Changes to a minibinder against an Inhella YecA family protein

The target is a YecA family protein from Inhella, possibly a single domain of it.

Target sequence: MQLPHYQANGPIDPLSDEELGELDDALTDLPRGDALNIEALDGYLCALLLAPQPVAQVAPEVWMPPIWGGDAPDPFASGKQRKRAVLAILRHLRALDADLHDHPERWEPILSLAEDERGERVDATDWCAGFLLGMAVDAPGWSARTGEAAWQELMAAVQFLGADDEALSEADRQRRADLPEVDALSRRVPECVLALAAN

Starting binder, 76 residues: MRRRLQLYLEDEDGEEIEIKFLPEDEIELDIAAARRALRRAFRRAGDTDEERFERLFEQAKEELRERFERLARRRR

Modelled complex:
């Protein structure tokens, strides 16, 4: 069954909070356990939208299957479940596109939030992991942006927060266990994304 | 900022389980979402201990009730 192309001029129909939760459940309930959760998906799609290659020009067979861990084999229990997930992803992508490019003051990422005696702690590690995965779709385009200050600032946080444990030094793995440091860096991610989008 | 709520649950042996879900700011819906998230965590770990599940789920419910009480105070 052929995947639809992203239509950058299509209608804006954002997912409600309930619909976002349903998509999160649908992806995280897939049996292989390697699908992106909603935070990582949000970061993945953001990277696609900030990449120099327009998402509408990328074949959907290149950028969609990584969201659910690939099609070998197809992880969905039915074509109906697959279609629902595909359509929800496209709706979210369209809404992100509109926010990032037309209304950046409205844009907000989907991040983890925990509480302790001192208040709320933000954790962007899943979001950043998804962002890194999304950058791979247009790796040559991103290579052309490495000289921008906004890129360098974003990547300092994203590469640290989003890296697999095996890719980090022992010192950095210990730093990433430090919840106050993760919170501080995570709170900088939205600012860095907006700075990058403005270029 | 849209937020996935992150809860850390700890059993009597000190073993920590993390669950995450998108809150809907209605306690019964959030309790149901937490139960589903905990079931997923148990399934992936191959954990079939129903008594352990119920103890951790009671902890999750208590944390959600405390969160709702804090949110209600902030809206006053």
């Amino acid at each position: 069954m052929q995947l639809p192309h992203y239509q950058a001029n299509g209608p804006i129909d954002p997912l409600s909070d309930e619909e976002l939760g349903e998509l999160d459940d649908a992806l995280t309930d897939l049996p292989r356990g390697d699908a992106l959760n909603i935070e990582a998906l949000d970061g993945y799609l953001c990277a696609l939208l900030l990449a120099p290659q327009p998402v509408a020009q990328v074949a959907p067979e290149v950028w969609m299957p990584p969201i659910w861990g690939g099609d070998a084999p197809d992880p969905f229990a039915s074509g109906k479940q697959r279609k629902r997930a595909v359509l929800a992803i496209l709706r979210h992508l369209r809404a992100l596109d509109a926010d990032l490019h037309d209304h950046p003051e409205r844009w907000e990422p989907i991040l983890s939030l925990a509480e302790d005696e001192r208040g709320e702690r933000v954790d962007a590690t899943d979001w950043c992991a998804g962002f890194l995965l999304g950058m791979a779709v247009d790796a040559p385009g991103w290579s052309a942006r490495t000289g921008e200050a906004a890129w360098q600032e974003l990547m300092a946080a994203v590469q640290f927060l989003g890296a697999d444990d095996e890719a980090l030094s022992e010192a950095d793995r210990q730093r990433r266990a430090d919840l106050p440091e993760v919170d501080a860096l995570s709170r900088r991610v939205p600012e860095c994304v907006l700075a990058l989008a403005a270029n | 900022m849209r937020r996935r709520l992150q809860l850390y649950l700890e059993d009597e042996d000190g073993e920590e389980i993390e669950i995450k879900f998108l809150p809907e700011d209605e306690i019964e819906l959030d309790i149901a979402a937490a139960r589903r998230a905990l079931r997923r965590a148990f399934r992936r770990a191959g954990d079939t201990d129903e008594e352990r599940f119920e103890r951790l789920f009671e902890q999750a419910k208590e944390e959600l009730r405390e969160r709702f009480e804090r949110l209600a105070r902030r809206r006053r």

All structures and binding outcomes here are computed, and none is measured.

The first mutant is L22→V. L22, in a binder loop, packs against target L20, G21 and I38. The change is predicted to enhance affinity greatly and is carried forward. V22 keeps L20 and G21 but gives up I38. Elsewhere, binder R4 gains a salt bridge to target D126, while binder M1 and R2 lose contacts with target E108 and L111. A shorter side chain may sit more comfortably against this helix, though the contacts hardly explain so large a gain.

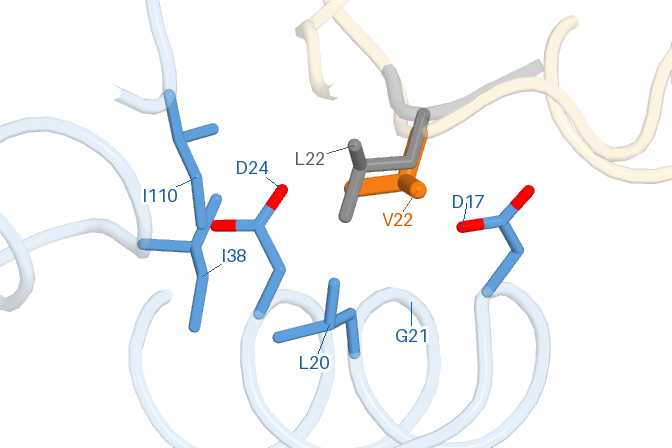
L22→V near target L20, G21 and I38, with the old side chain gray, the new one orange and target residues blue. These views use one predicted model apiece and draw its polar contacts as dashes; only those that persist from model to model count as bonds in the text.

Next is E24→K. Binder E24, in the same loop, rests against target E18 despite their like charges. This mutant is predicted to bind much worse than the best design so far and is dropped. K24 only grazes E18, forming no salt bridge, and binder V22 loses target L20. The loop's packing may matter more than matching charges.

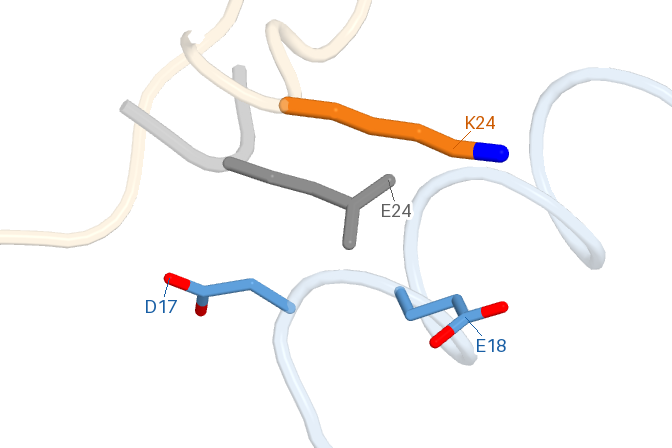
E24→K beside target D17 and E18.

P23→E comes with R67→Y. Binder loop residue P23 brushes target D17, and R67, on the binder's second helix, packs and forms a salt bridge with target E115. The pair is expected to lower affinity sharply and is not kept. Y67 retains the packing without the salt bridge, and E23 still only brushes D17. Either the lost charge pair or the change in the loop could be responsible.

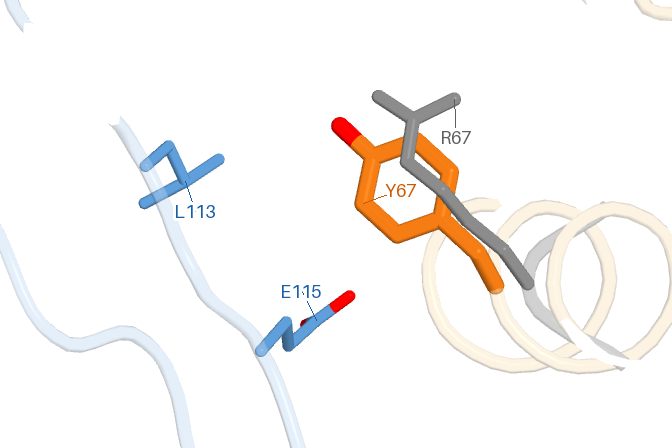
R67→Y with target L113 and E115.

R44→M alters the binder's first helix, where R44 hydrogen-bonds to the backbone of target T28 and L30. The modelled complex shows about the same binding, and R44 stays. M44 cannot make those bonds and has only faint contact with target G33, suggesting that they are dispensable on their own.

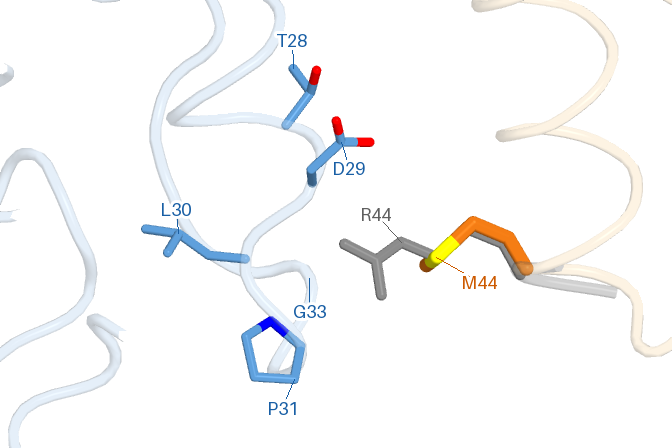
R44→M near target T28, L30 and G33.

Another mutant combines Y8→E, K20→R and V22→A. Y8, on the binder's first strand, grazes target A114. K20, on its second strand, hydrogen-bonds to target S112 and pairs with D126, and V22 packs on target L20 and G21. Introducing these changes is predicted to lower binding greatly, so they are discarded. No reliable bound arrangement emerges. Alanine may be too small or arginine too bulky, but the effects cannot be separated.

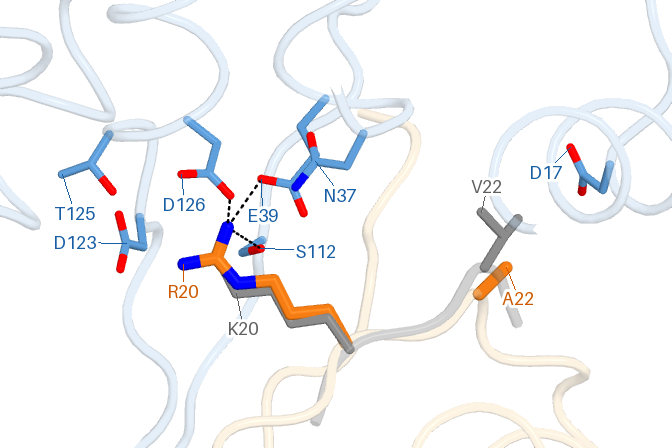
K20→R and V22→A among target D17, E39, S112 and D126.

P23→Y and E24→M replace the binder loop residues lying by target D17 and E18, respectively. The mutant is predicted to preserve affinity and is not adopted. M24 packs on both D17 and E18, and Y23 grazes target L113. Binder R3 loses L113, and binder R4 loses its salt bridge to target D126. Gains and losses may cancel.

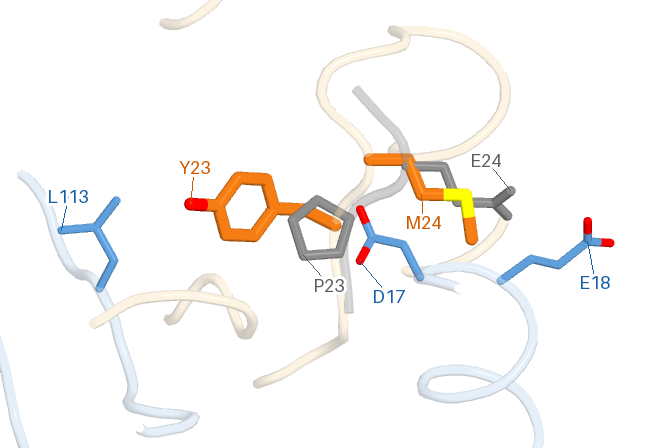
P23→Y and E24→M with target D17, E18 and L113.

R4→V and Y8→H both lie on the binder's first strand. R4 forms salt bridges with target D24, E39 and D126, packs on D24, N37, I38 and E39, and bonds backbone to backbone with L111 and L113. Y8 skims target A114. This mutant is predicted to bind better and becomes the best design so far. V4 keeps the backbone bonds and the packing on E39, while H8 still skims A114. Binder K20 picks up a salt bridge to E39, and binder V22 now reaches target D17. Valine favors strands and may steady the pairing while lysine partly replaces the lost charge, although H8 could also contribute.

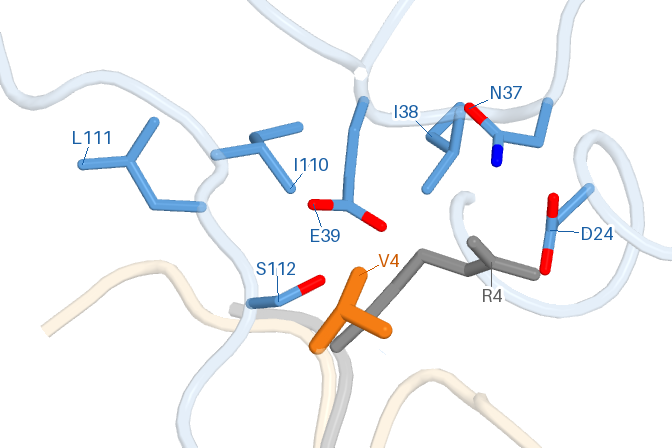
R4→V near target D24, E39 and L111.

Next come E24→Q, E66→P and F68→Y. Binder E24 lies against target E18, whereas E66 and F68, on the second helix, have no lasting contact with the target. The set is expected to leave affinity about intact and is not kept. Q24 still packs on E18, while P66 and Y68 stay out of contact. Binder V22, R44 and R67 lose some contact with the target. Removing the like charge brings no evident benefit in this combination.

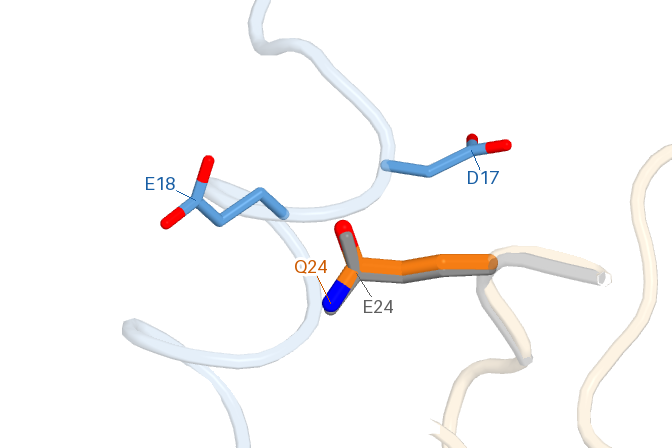
E24→Q beside target D17 and E18.

P23→E is now made alone, replacing the binder proline that brushes target D17. Following this change, the complex shows impaired binding in the prediction, and P23 stays. E23 makes similarly slight contact, but binder V22 loses D17 and binder R2 loses a hydrogen bond to target E108. An added acid may be unwelcome near this acidic helix. Loss of proline seems a weaker explanation, since the mutant containing Y23 holds level.

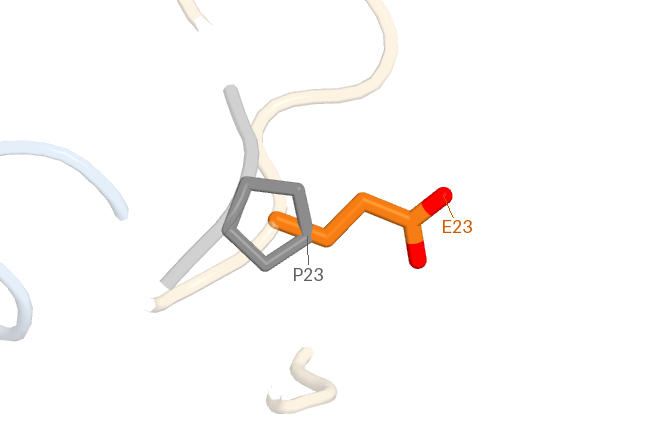
P23→E, with no target residue close enough to be drawn.

R3→V is combined with E16→I and F68→Y. R3, on the binder's first strand, packs on target L113. E16, on the second strand, and F68 make no steady contact with the target. Introducing the set is predicted to raise binding, and all three changes are carried forward. V3 still packs on L113, and I16 and Y68 remain off the interface. With no new contacts to explain the gain, valine and isoleucine may be stabilizing the binder's strands, but no single change can be credited.

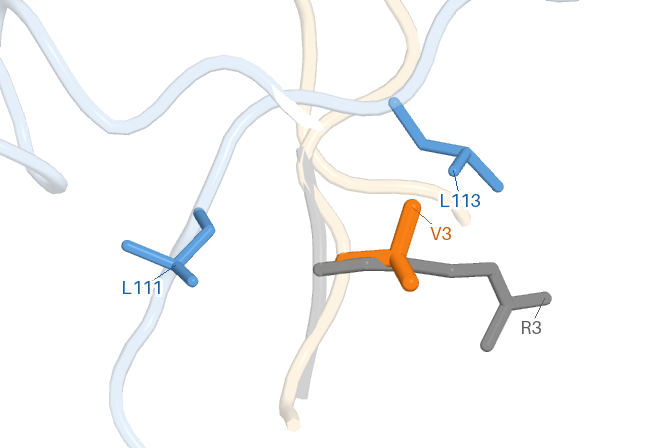
R3→V with target L111 and L113.

R36→K, R40→I and R70→E alter the binder's helices. R36 pairs with target D25. R40 forms salt bridges with target D25 and D29 and both hydrogen-bonds and packs with T28, while R70 pairs with target E115. The mutant is predicted to be strongly affinity-lowering and is dropped. K36 keeps its salt bridge, but I40 only grazes T28 and D29, and E70 loses steady contact. The lost charge pairs at 40 and 70 are the likely cause.

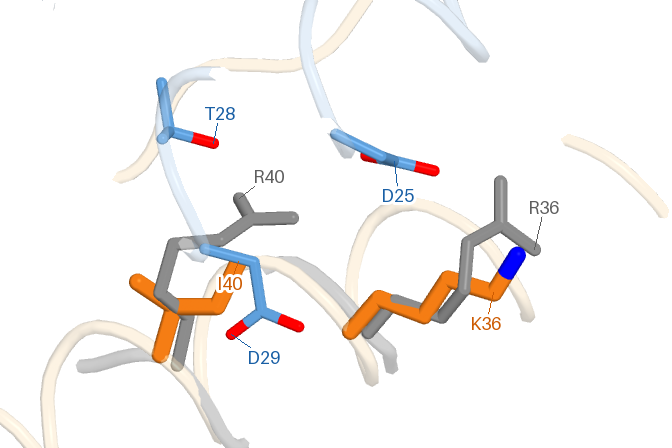
R36→K and R40→I facing target D25, T28 and D29.

Next are R2→N, V4→K and P23→H. Binder R2 pairs with target D17, packs on L20 and I110, and bonds through its backbone to P109 and L111. V4 continues that strand pairing and packs on target E39, while P23 skims D17. This mutant is expected to bind far worse and is not kept. It has no dependable modelled placement on the target. Asparagine lacks arginine's reach and charge, which may matter, though the other changes could share the blame.

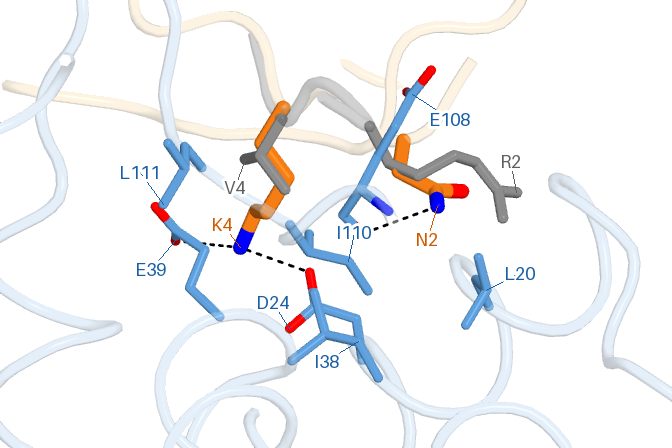
R2→N and V4→K near target L20, E39, I110 and L111.

L5→A comes with V22→I and R70→W. L5, on the binder's first strand, grazes target L113, V22 packs on target D17, L20 and G21, and R70 pairs with target E115. The combination is expected to lower affinity greatly and is discarded. Again, no trustworthy complex emerges. Tryptophan cannot form the salt bridge, isoleucine may crowd the helix, and alanine may weaken the strand.

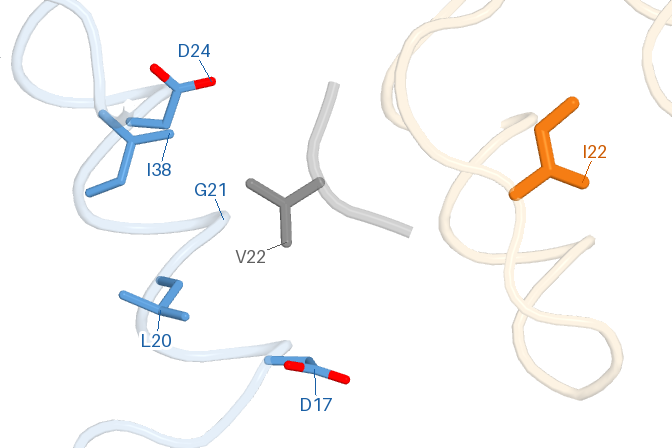
V22→I, laid onto the earlier design's pose, by target D17, L20 and G21.

P23→E is paired with A41→T. Binder P23 brushes target D17, and A41, on the first helix, has no steady target contact. The modelled complex shows severely impaired binding, so neither change is kept. The new residues add no contacts, while binder M1 loses target V122 and binder R2 loses target P109 and I110. E23 is already unfavorable alone, and threonine, a poor helix former, may add to the cost.

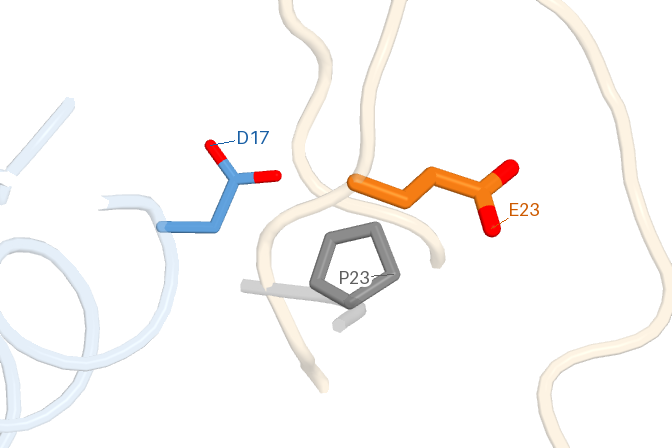
P23→E near target D17.

V22→Y, R40→Y and R44→I are made together. Binder V22 packs on target D17, L20 and G21, R40 engages target D25, T28 and D29, and R44 bonds to the backbone of target T28, L30 and P31. Introducing them is predicted to lower binding sharply, and they are dropped. Y22 keeps the packing and adds a hydrogen bond to D17. Y40 packs on T28 and bonds to the backbone of target G33, on which I44 packs. However, the salt bridges from position 40 vanish, as does the one between binder R43 and D29. The new contacts apparently cannot replace those charge pairs, and Y22 may also displace the loop.

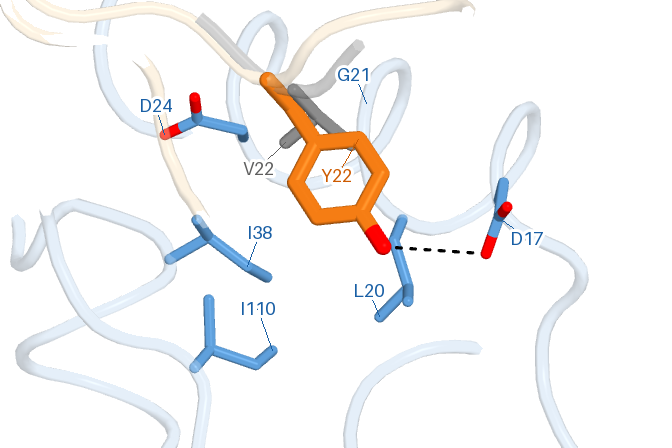
V22→Y against target D17, L20, G21 and I38.

The best design overall carries R3→V, R4→V, Y8→H, E16→I, L22→V and F68→Y. It is predicted to bind far better than the starting binder, with a confidently modelled interface.

Final sequence: MRVVLQLHLEDEDGEIIEIKFVPEDEIELDIAAARRALRRAFRRAGDTDEERFERLFEQAKEELRERYERLARRRR

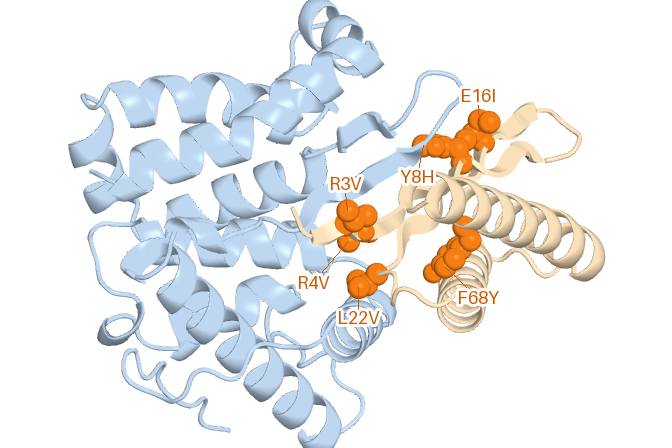
The final complex, with the target pale blue, the binder pale orange and side chains that differ from the start as orange spheres.

The predictions favor a binder strand, through positions 2, 4 and 6, whose backbone pairs with target P109 to L113. Valine suits positions 3 and 4, though both were tested only alongside other changes. Compact valine at 22, against target D17, L20 and G21, is the best-supported single choice.

Around this, the models favor positive side chains facing the target's acids: R2 at D17, K20 at E39 and D126, R36, R40 and R43 at D25 and D29, and R67, R70 and R74 at E115 and E120. Evidence for individual charges is indirect or absent, and R44 appears replaceable. The predictions argue against glutamate at 23, lysine at 24, and combinations that strip the charge from 2, 40, 67 or 70.